# Designing a nanobody against a Rieske domain protein

The target is a Rieske 2Fe-2S domain-containing protein from Myxococcota.

Target sequence: MTPLASSLGGKCVARVSLAELQEKGMIRVEHPPFDVLVVWTDGEAHAIEDACNHAGASLAEGWLEDKGCVVCPMHGYVFELRTGKLLRPKGLCSDQRTYRAVIEGGEVAVYDDFSLVVK

Starting nanobody, numbered sequentially along its chain: QVQLVESGGGLVQAGGSLRLSCAASGFTISTGIVHWYRQAPGKEREWVAAITVRYGVTHYADSVKGRFTISRDNAKNTVYLQMNSLKPEDTAVYYCNVRQPGPRGRRLEYWGQGTQVTVSS

Computed backbone of the complex, before any changes:
Amino acid sequence: MTPLASSLGGKCVARVSLAELQEKGMIRVEHPPFDVLVVWTDGEAHAIEDACNHAGASLAEGWLEDKGCVVCPMHGYVFELRTGKLLRPKGLCSDQRTYRAVIEGGEVAVYDDFSLVVK
Amino acid sequence: QVQLVESGGGLVQAGGSLRLSCAASGFTISTGIVHWYRQAPGKEREWVAAITVRYGVTHYADSVKGRFTISRDNAKNTVYLQMNSLKPEDTAVYYCNVRQPGPRGRRLEYWGQGTQVTVSS
């Protein structure tokens, strides 16, 4: 059977309290093999791979900038949260992987839509 | 009270050395990025060097590479700039800047008031 995203969405890989997320702004969630950063900014929830693609620093230890961006604390690389795109400096590393973040009741649930059938 | 204080400036002959300190009080520099900037009279502020506090990754402007070394002492909540082989064009007020995460993930930014470095020929 070919791996496909289900009609119900992908595998839930993280859940965080919405209230805690709003208070802290960012929460790193351990999820082997890759940790997930969950972010609240501008009234929206986002989820992005926590390890910066440049050198592996945790984005959770960085900060948010306007227009839905997160800044890596190692070299100041700026990633757009909606797309994972590296905005500054362009072309020096891969874009970050993003995940679907959904507000479900009092939580933000994070789904990996493409991990349904792989180990 | 939150503050960031530079010290260690002074008058030195060309070819000499100085060590600047940037000490934080009222907050901990834990995972931020510390920058040194300098500004000579009548000129724009110029970036000099940076260190990521947790990771120890350093960066230098081309004009100071090989002469300046930035370092940290986490126990003292302090960052240093060792300046060797000083030249008259290094004369400036040197400023420490800290950028780190704050409440709701927003950037906190602190500037010191500066320390004067004068290099005589």
């Amino acid at each position: 059977m070919t791996p496909l995203a289900s009609s119900l969405g992908g595998k839930c890989v993280a859940r965080v309290s919405l209230a805690e997320l709003q208070e802290k702004g960012m929460i790193r969630v351990e999820h082997p093999p890759f940790d997930v950063l969950v972010v609240w900014t501008d009234g929206e929830a986002h989820a992005i791979e926590d390890a910066c693609n440049h050198a592996g620093a945790s984005l959770a230890e960085g900060w948010l900038e306007d227009k839905g961006c997160v800044v890596c604390p190692m070299h100041g690389y700026v990633f757009e949260l909606r797309t994972g795109k590296l905005l500054r400096p362009k072309g020096l590393c891969s874009d970050q992987r993003t995940y679907r973040a959904v507000i479900e009741g009092g939580e933000v649930a994070v789904y990996d839509d493409f991990s349904l059938v792989v180990k | 009270q939150v503050q960031l204080v530079e010290s260690g400036g002074g008058l030195v002959q060309a070819g000499g050395s100085l060590r600047l300190s940037c000490a934080a009080s009222g907050f901990t520099i834990s995972t931020g990025i510390v920058h040194w900037y300098r500004q000579a009279p009548g000129k724009e502020r110029e970036w000099v060097a940076a260190i990521t506090v947790r990771y120890g990754v350093t960066h230098y402007a081309d004009s100071v590479k090989g002469r300046f070394t930035i370092s940290r002492d986490n126990a003292k909540n302090t960052v240093y700039l060792q300046m060797n082989s000083l030249k008259p064009e290094d004369t400036a007020v040197y400023y420490c800047n800290v950028r780190q995460p704050g409440p709701r993930g927003r950037r906190l930014e602190y500037w010191g008031q500066g320390t004067q470095v004068t290099v005589s020929s």

All structures and binding outcomes here are computed predictions, and none has been tested experimentally.

## CDR3 and the target's Lys24 to Met26

What happens when G105A adds a methyl group to CDR3? Predicted affinity is higher, and this becomes the working design. The starting nanobody has no reliable pose, whereas Ala105 forms backbone hydrogen bonds with the target's Lys24 and Leu64 and packs against Gly25, Met26 and Leu64. Alanine is less flexible than glycine, which may steady the loop.

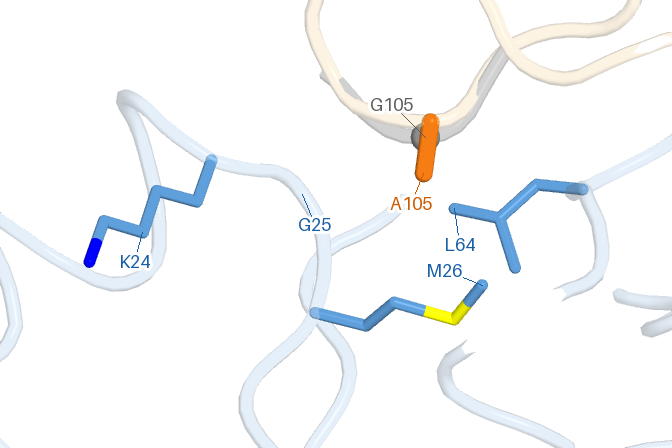
G105A beside target Lys24, Gly25, Met26 and Leu64, with the old side chain gray, the new one orange and the target blue. The close-ups each come from a single predicted structure, whose polar contacts are dashed; the description keeps to bonds found in a majority of the models.

## CDR1, CDR2 and CDR3 around the target's Glu61 and Met74

How does G32S/Y55N fare? It is predicted to weaken binding, leaves no dependable pose and is set aside. In CDR1, Gly32 only grazes the target's Trp63, while Tyr55 in CDR2 packs against target Ala57 and Met74 and hydrogen-bonds to Glu61. Losing that ring could matter, but either mutation may be responsible.

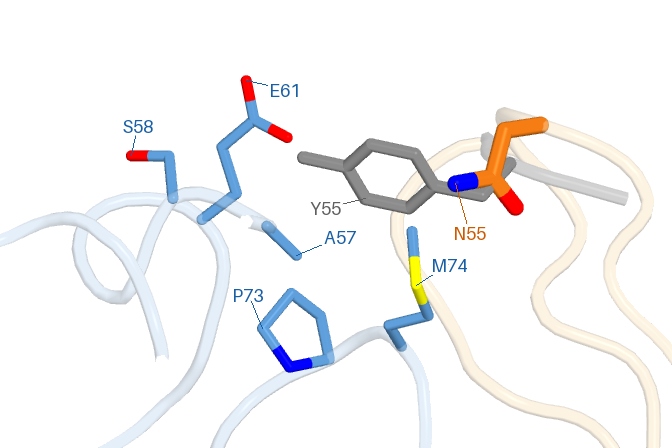
Y55N overlaid on the earlier pose, near target Ala57, Glu61 and Met74.

What about rings at both positions, with G32Y/Y55H? Predicted affinity is much lower, again without a settled pose. Tyrosine may not fit where glycine sat, or histidine may not replace Tyr55's contacts. The working design keeps both original residues.

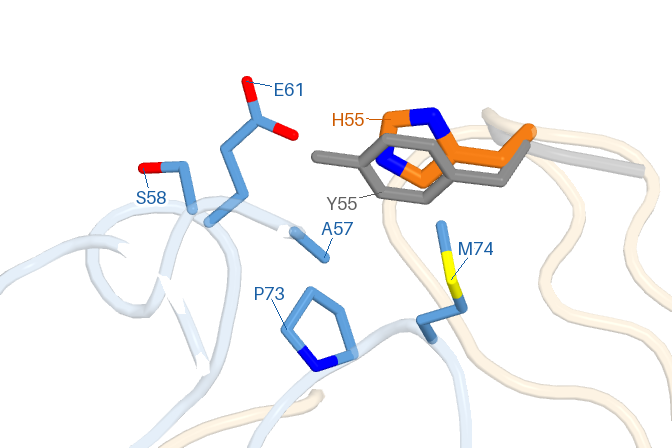
Y55H overlaid on the earlier pose, near target Ala57, Glu61 and Met74.

What does T52A/P101K do? The pair is predicted to strengthen binding and is carried forward. In CDR2, Ala52 keeps threonine's contact with target Met74 but loses Pro73. In CDR3, Lys101 keeps proline's contact with target Gly62, gives up Trp63 and hydrogen-bonds to the Ala60 backbone. That bond is a plausible benefit, though neither mutation is tested alone.

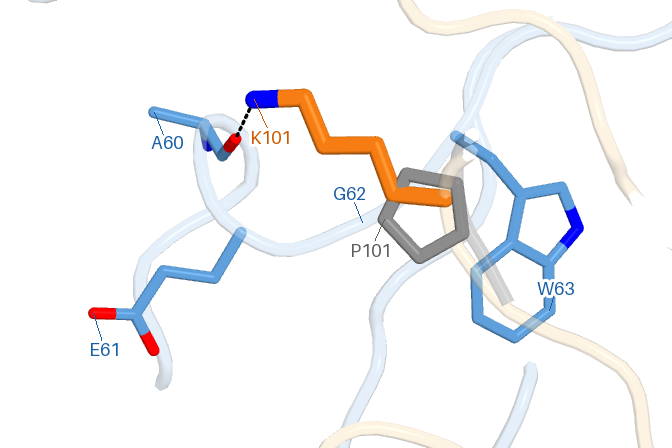
P101K beside target Ala60, Gly62 and Trp63.

Does the larger ring of Y55W make a difference? Predicted affinity is about the same, so Tyr55 stays. Tryptophan still rests on the target's Pro73 and Met74, but loses the Ala57 contact and the Glu61 hydrogen bond. That bond therefore seems dispensable when a large ring is present.

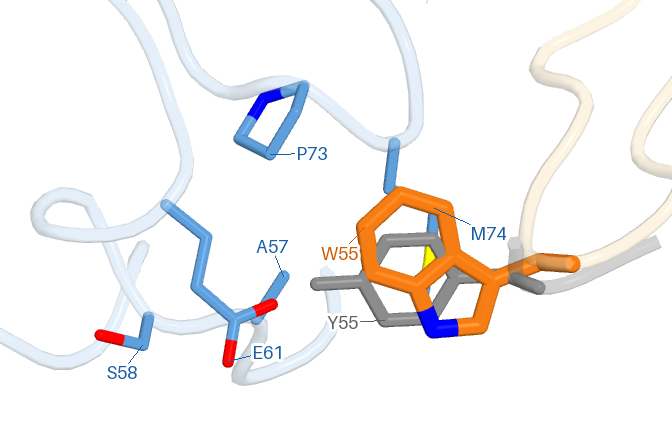
Y55W beside target Ala57, Glu61, Pro73 and Met74.

## CDR3 and the target's Trp63 and Leu64

How does the loop respond to K101V/A105D? Binding is predicted to weaken sharply, no reliable pose emerges, and the pair is dropped. Valine lacks a side-chain donor for the target's Ala60 backbone, and aspartate would bring a charge near its nonpolar Met26 and Leu64. Either could be costly.

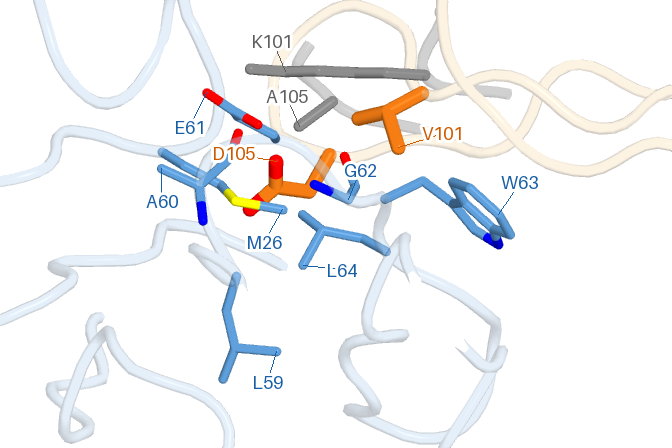
K101V/A105D overlaid on the earlier pose, near target Met26, Ala60, Gly62 and Leu64.

What follows from R99K/A105V? Predicted affinity is far lower, and this variant is also discarded without a dependable pose. Lysine keeps the charge of Arg99 but lacks its flat guanidinium group, which might affect packing on target Trp63. Branched valine may crowd the spot where Ala105 pairs with the target's backbone.

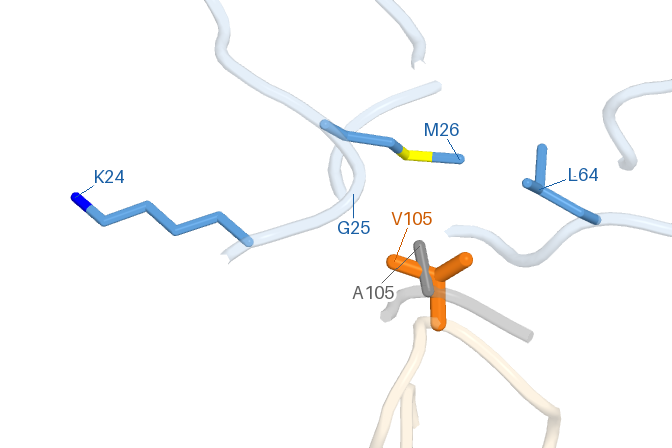
A105V beside target Lys24, Gly25, Met26 and Leu64.

## CDR2 and its neighbors on the target

What is the effect of R54N in CDR2? Predicted affinity is essentially unchanged, and the working design retains arginine. Arg54 packs against the target's Glu61 and forms a salt bridge with it, while asparagine makes only a glancing contact. The salt bridge apparently contributes little.

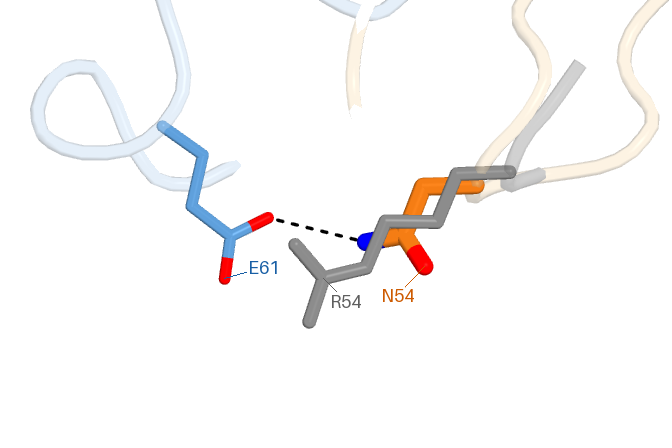
R54N beside target Glu61.

How does A52E/Y55W compare? It is predicted to weaken binding greatly, yields no trustworthy pose and is not kept. Y55W alone was neutral in this same working design, which points to A52E. Ala52 lies against target Met74, a nonpolar neighbor that probably suits a long, charged side chain poorly.

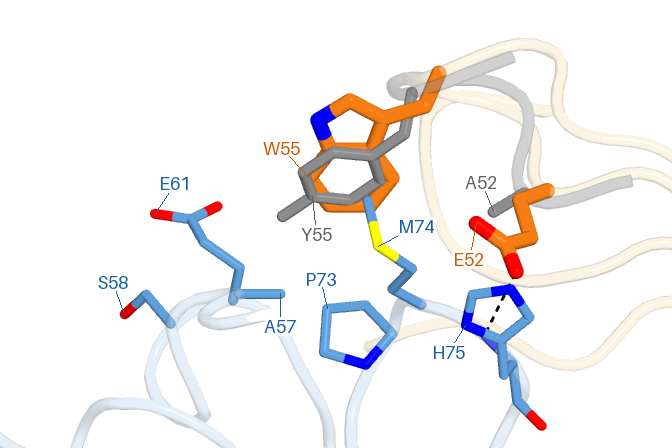
A52E/Y55W near target Glu61, Pro73, Met74 and His75.

What if V57I/A105V enlarges two nonpolar side chains? Predicted affinity is much lower, with no settled pose, so both are left behind. Val57 in CDR2 touches the target's Met74 and His75, and isoleucine might overfill that space. However, A105V has now appeared in two large losses, making it the likelier suspect, though an unproven one.

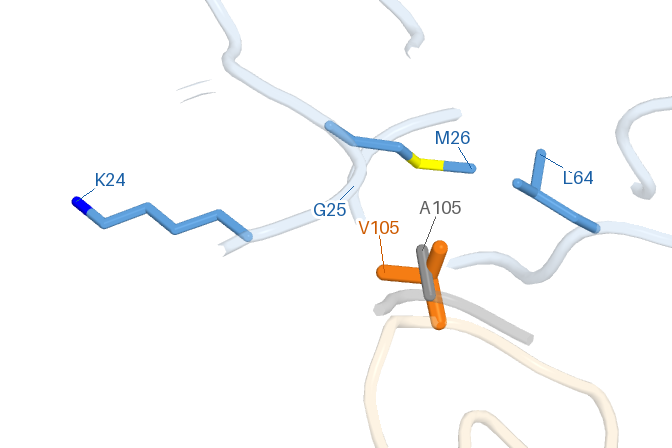
A105V next to target Lys24, Gly25, Met26 and Leu64.

## CDR1 and CDR3 on either side of the target's Trp63

What comes of I33R/R106L? Predicted affinity is higher, and both mutations enter the working design. In CDR1, Arg33 keeps isoleucine's contacts with target Trp63 and Pro73, reaches His75 and Gly76, and hydrogen-bonds to the Met74 backbone. In CDR3, Leu106 still touches target Leu64 but loses arginine's hydrogen bond to Thr41 and salt bridge with Asp66. The nanobody's Lys101 also gains contact with target Met26. Arginine's reach at position 33 may explain the gain, but the trial cannot separate the mutations.

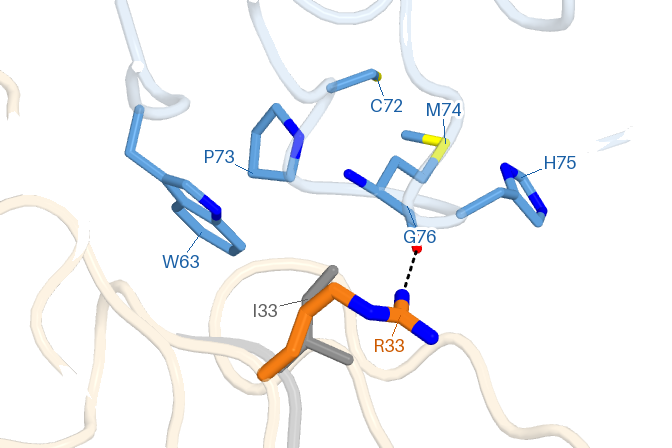
I33R beside target Trp63, Pro73, Met74, His75 and Gly76.

How does CDR3 take Q100V/K101L/A105P? Binding is predicted to weaken severely, no reliable pose remains, and the set is dropped. Gln100 only brushes target Trp63, so it has little contact to lose. Leucine cannot supply Lys101's side-chain hydrogen bond, and proline alters the backbone at position 105, leaving the cause ambiguous.

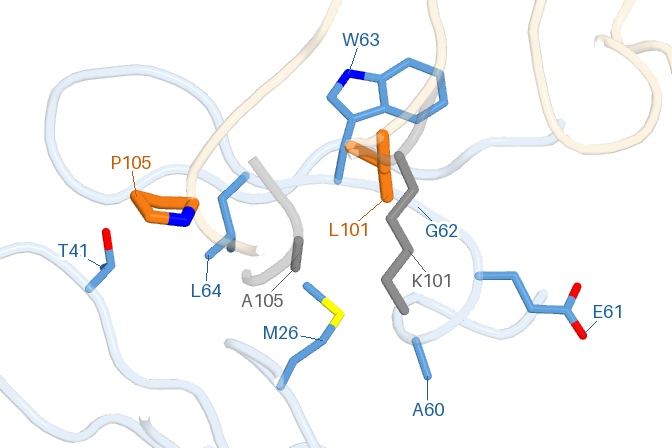
K101L/A105P overlaid on the earlier pose, near target Met26, Ala60, Gly62 and Leu64.

And A105P by itself? Predicted affinity is again far lower, with no dependable pose, so Ala105 stays. Proline has no backbone NH and restricts the loop's shape, which probably disrupts pairing with the target's Lys24 and Leu64. This mutation alone could account for the previous result.

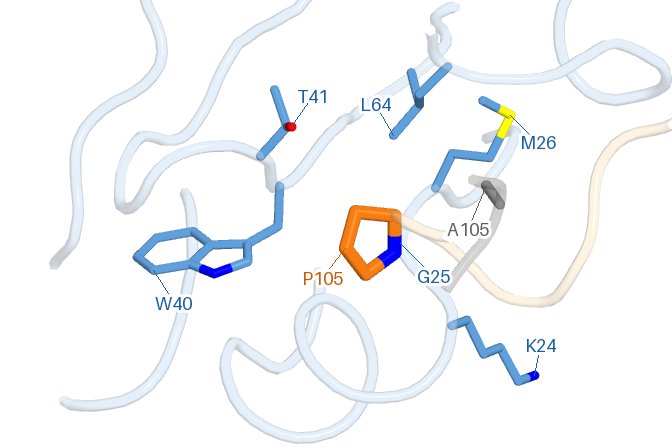
A105P overlaid on the earlier pose, near target Lys24, Gly25, Met26 and Leu64.

What does R99E/Q100M change? Predicted affinity holds roughly level, and the pair is not adopted. Glu99 packs on target Trp63 as arginine did, despite lying near the like-charged Glu65, and Met100 skims Trp63 as glutamine did. A positive charge at position 99 seems unnecessary.

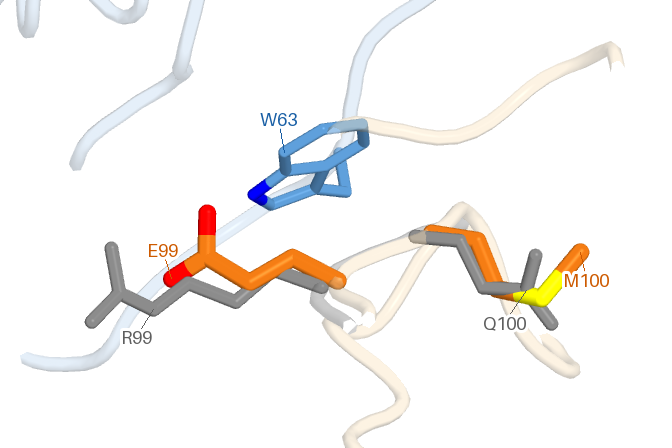
R99E/Q100M beside target Trp63.

Where does R33F/Y55N lead? It is predicted to weaken binding substantially and is set aside. Phe33 covers the same target residues as arginine but cannot hydrogen-bond to the Met74 backbone, and Asn55 touches target Met74 without tyrosine's Pro73 contact. Elsewhere, the nanobody's Val57 leaves target Met74, and its Arg107 loses both backbone pairing with target Leu64 and packing on Glu65. The interface seems to loosen broadly, and either mutation could be the cause.

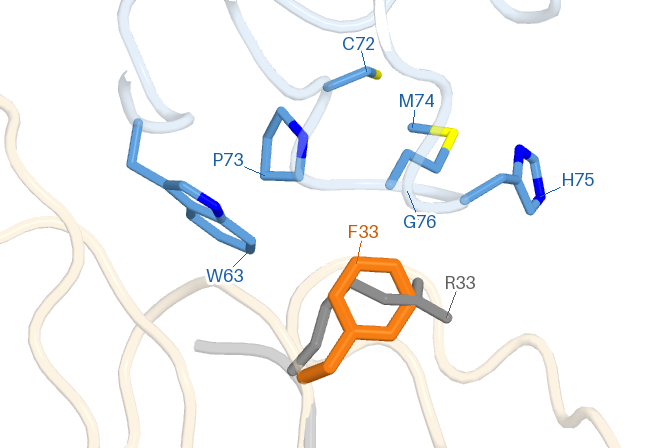
R33F beside target Trp63, Pro73, Met74, His75 and Gly76.

What does R99E/L106H/R107K do to CDR3? It is predicted to strengthen binding and becomes the working design. His106 keeps leucine's contact with target Leu64 and restores a hydrogen bond to Thr41. Lys107 preserves arginine's packing on target Trp63 and Glu65, its backbone bond to Leu64 and its salt bridge with Glu65. Glu99 again sits on Trp63 near Glu65, while the nanobody's Lys101 loses contact with target Gly62. The restored hydrogen bond may help, but no mutation is isolated.

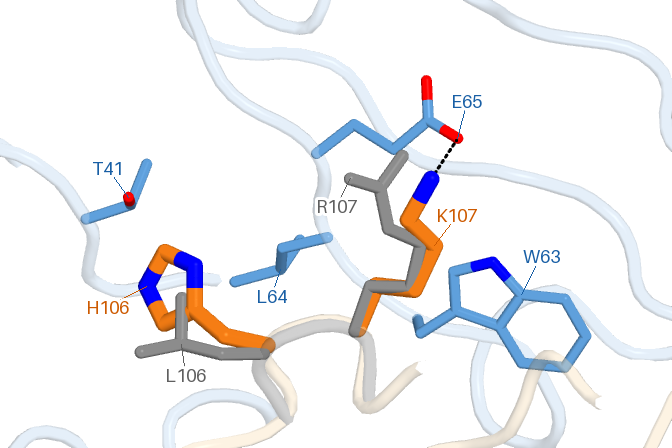
L106H/R107K beside target Thr41, Trp63, Leu64 and Glu65.

## What this target wants from a binder

The best design overall carries I33R/T52A/R99E/P101K/G105A/R106H/R107K. Its predicted affinity is far higher than the starting nanobody's, although the modelled interface is only moderately confident.

Final sequence: QVQLVESGGGLVQAGGSLRLSCAASGFTISTGRVHWYRQAPGKEREWVAAIAVRYGVTHYADSVKGRFTISRDNAKNTVYLQMNSLKPEDTAVYYCNVEQKGPRAHKLEYWGQGTQVTVSS

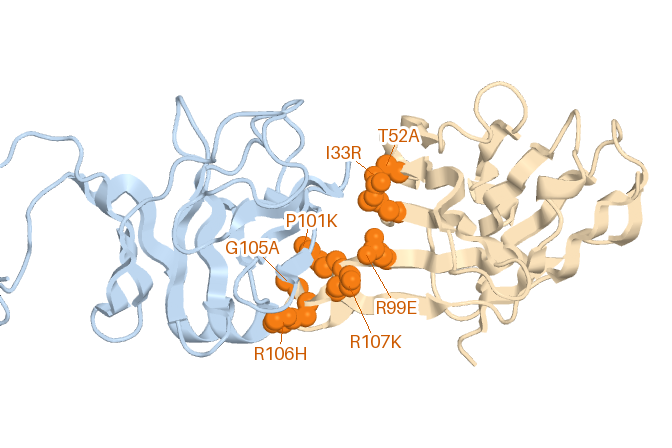
The whole final complex, with the target pale blue, the nanobody pale orange and the side chains that differ from the start as orange spheres.

The predictions favor a CDR3 that pairs with the target's backbone at Lys24 and Leu64. Alanine at binder position 105 has the clearest support. Around it, the favored design has a long hydrogen-bond donor at 101 for target Ala60, a polar side chain at 106 for Thr41, and a positive charge at 107 for Glu65.

At the target's Pro73 to Gly76, the predictions favor arginine at binder position 33, which both packs and bonds to the backbone. They also favor a small residue at 52, a large aromatic ring at 55 and the original valine at 57. Most of these preferences rest on combined mutations. The salt bridge from binder position 54 appears optional, and position 99 accepts either charge.

The predictions argue against proline at binder position 105 and glutamate at 52. Less conclusively, they disfavor valine or aspartate at 105, nonpolar replacements at 33 or 101, larger residues at 32, and asparagine or histidine at 55.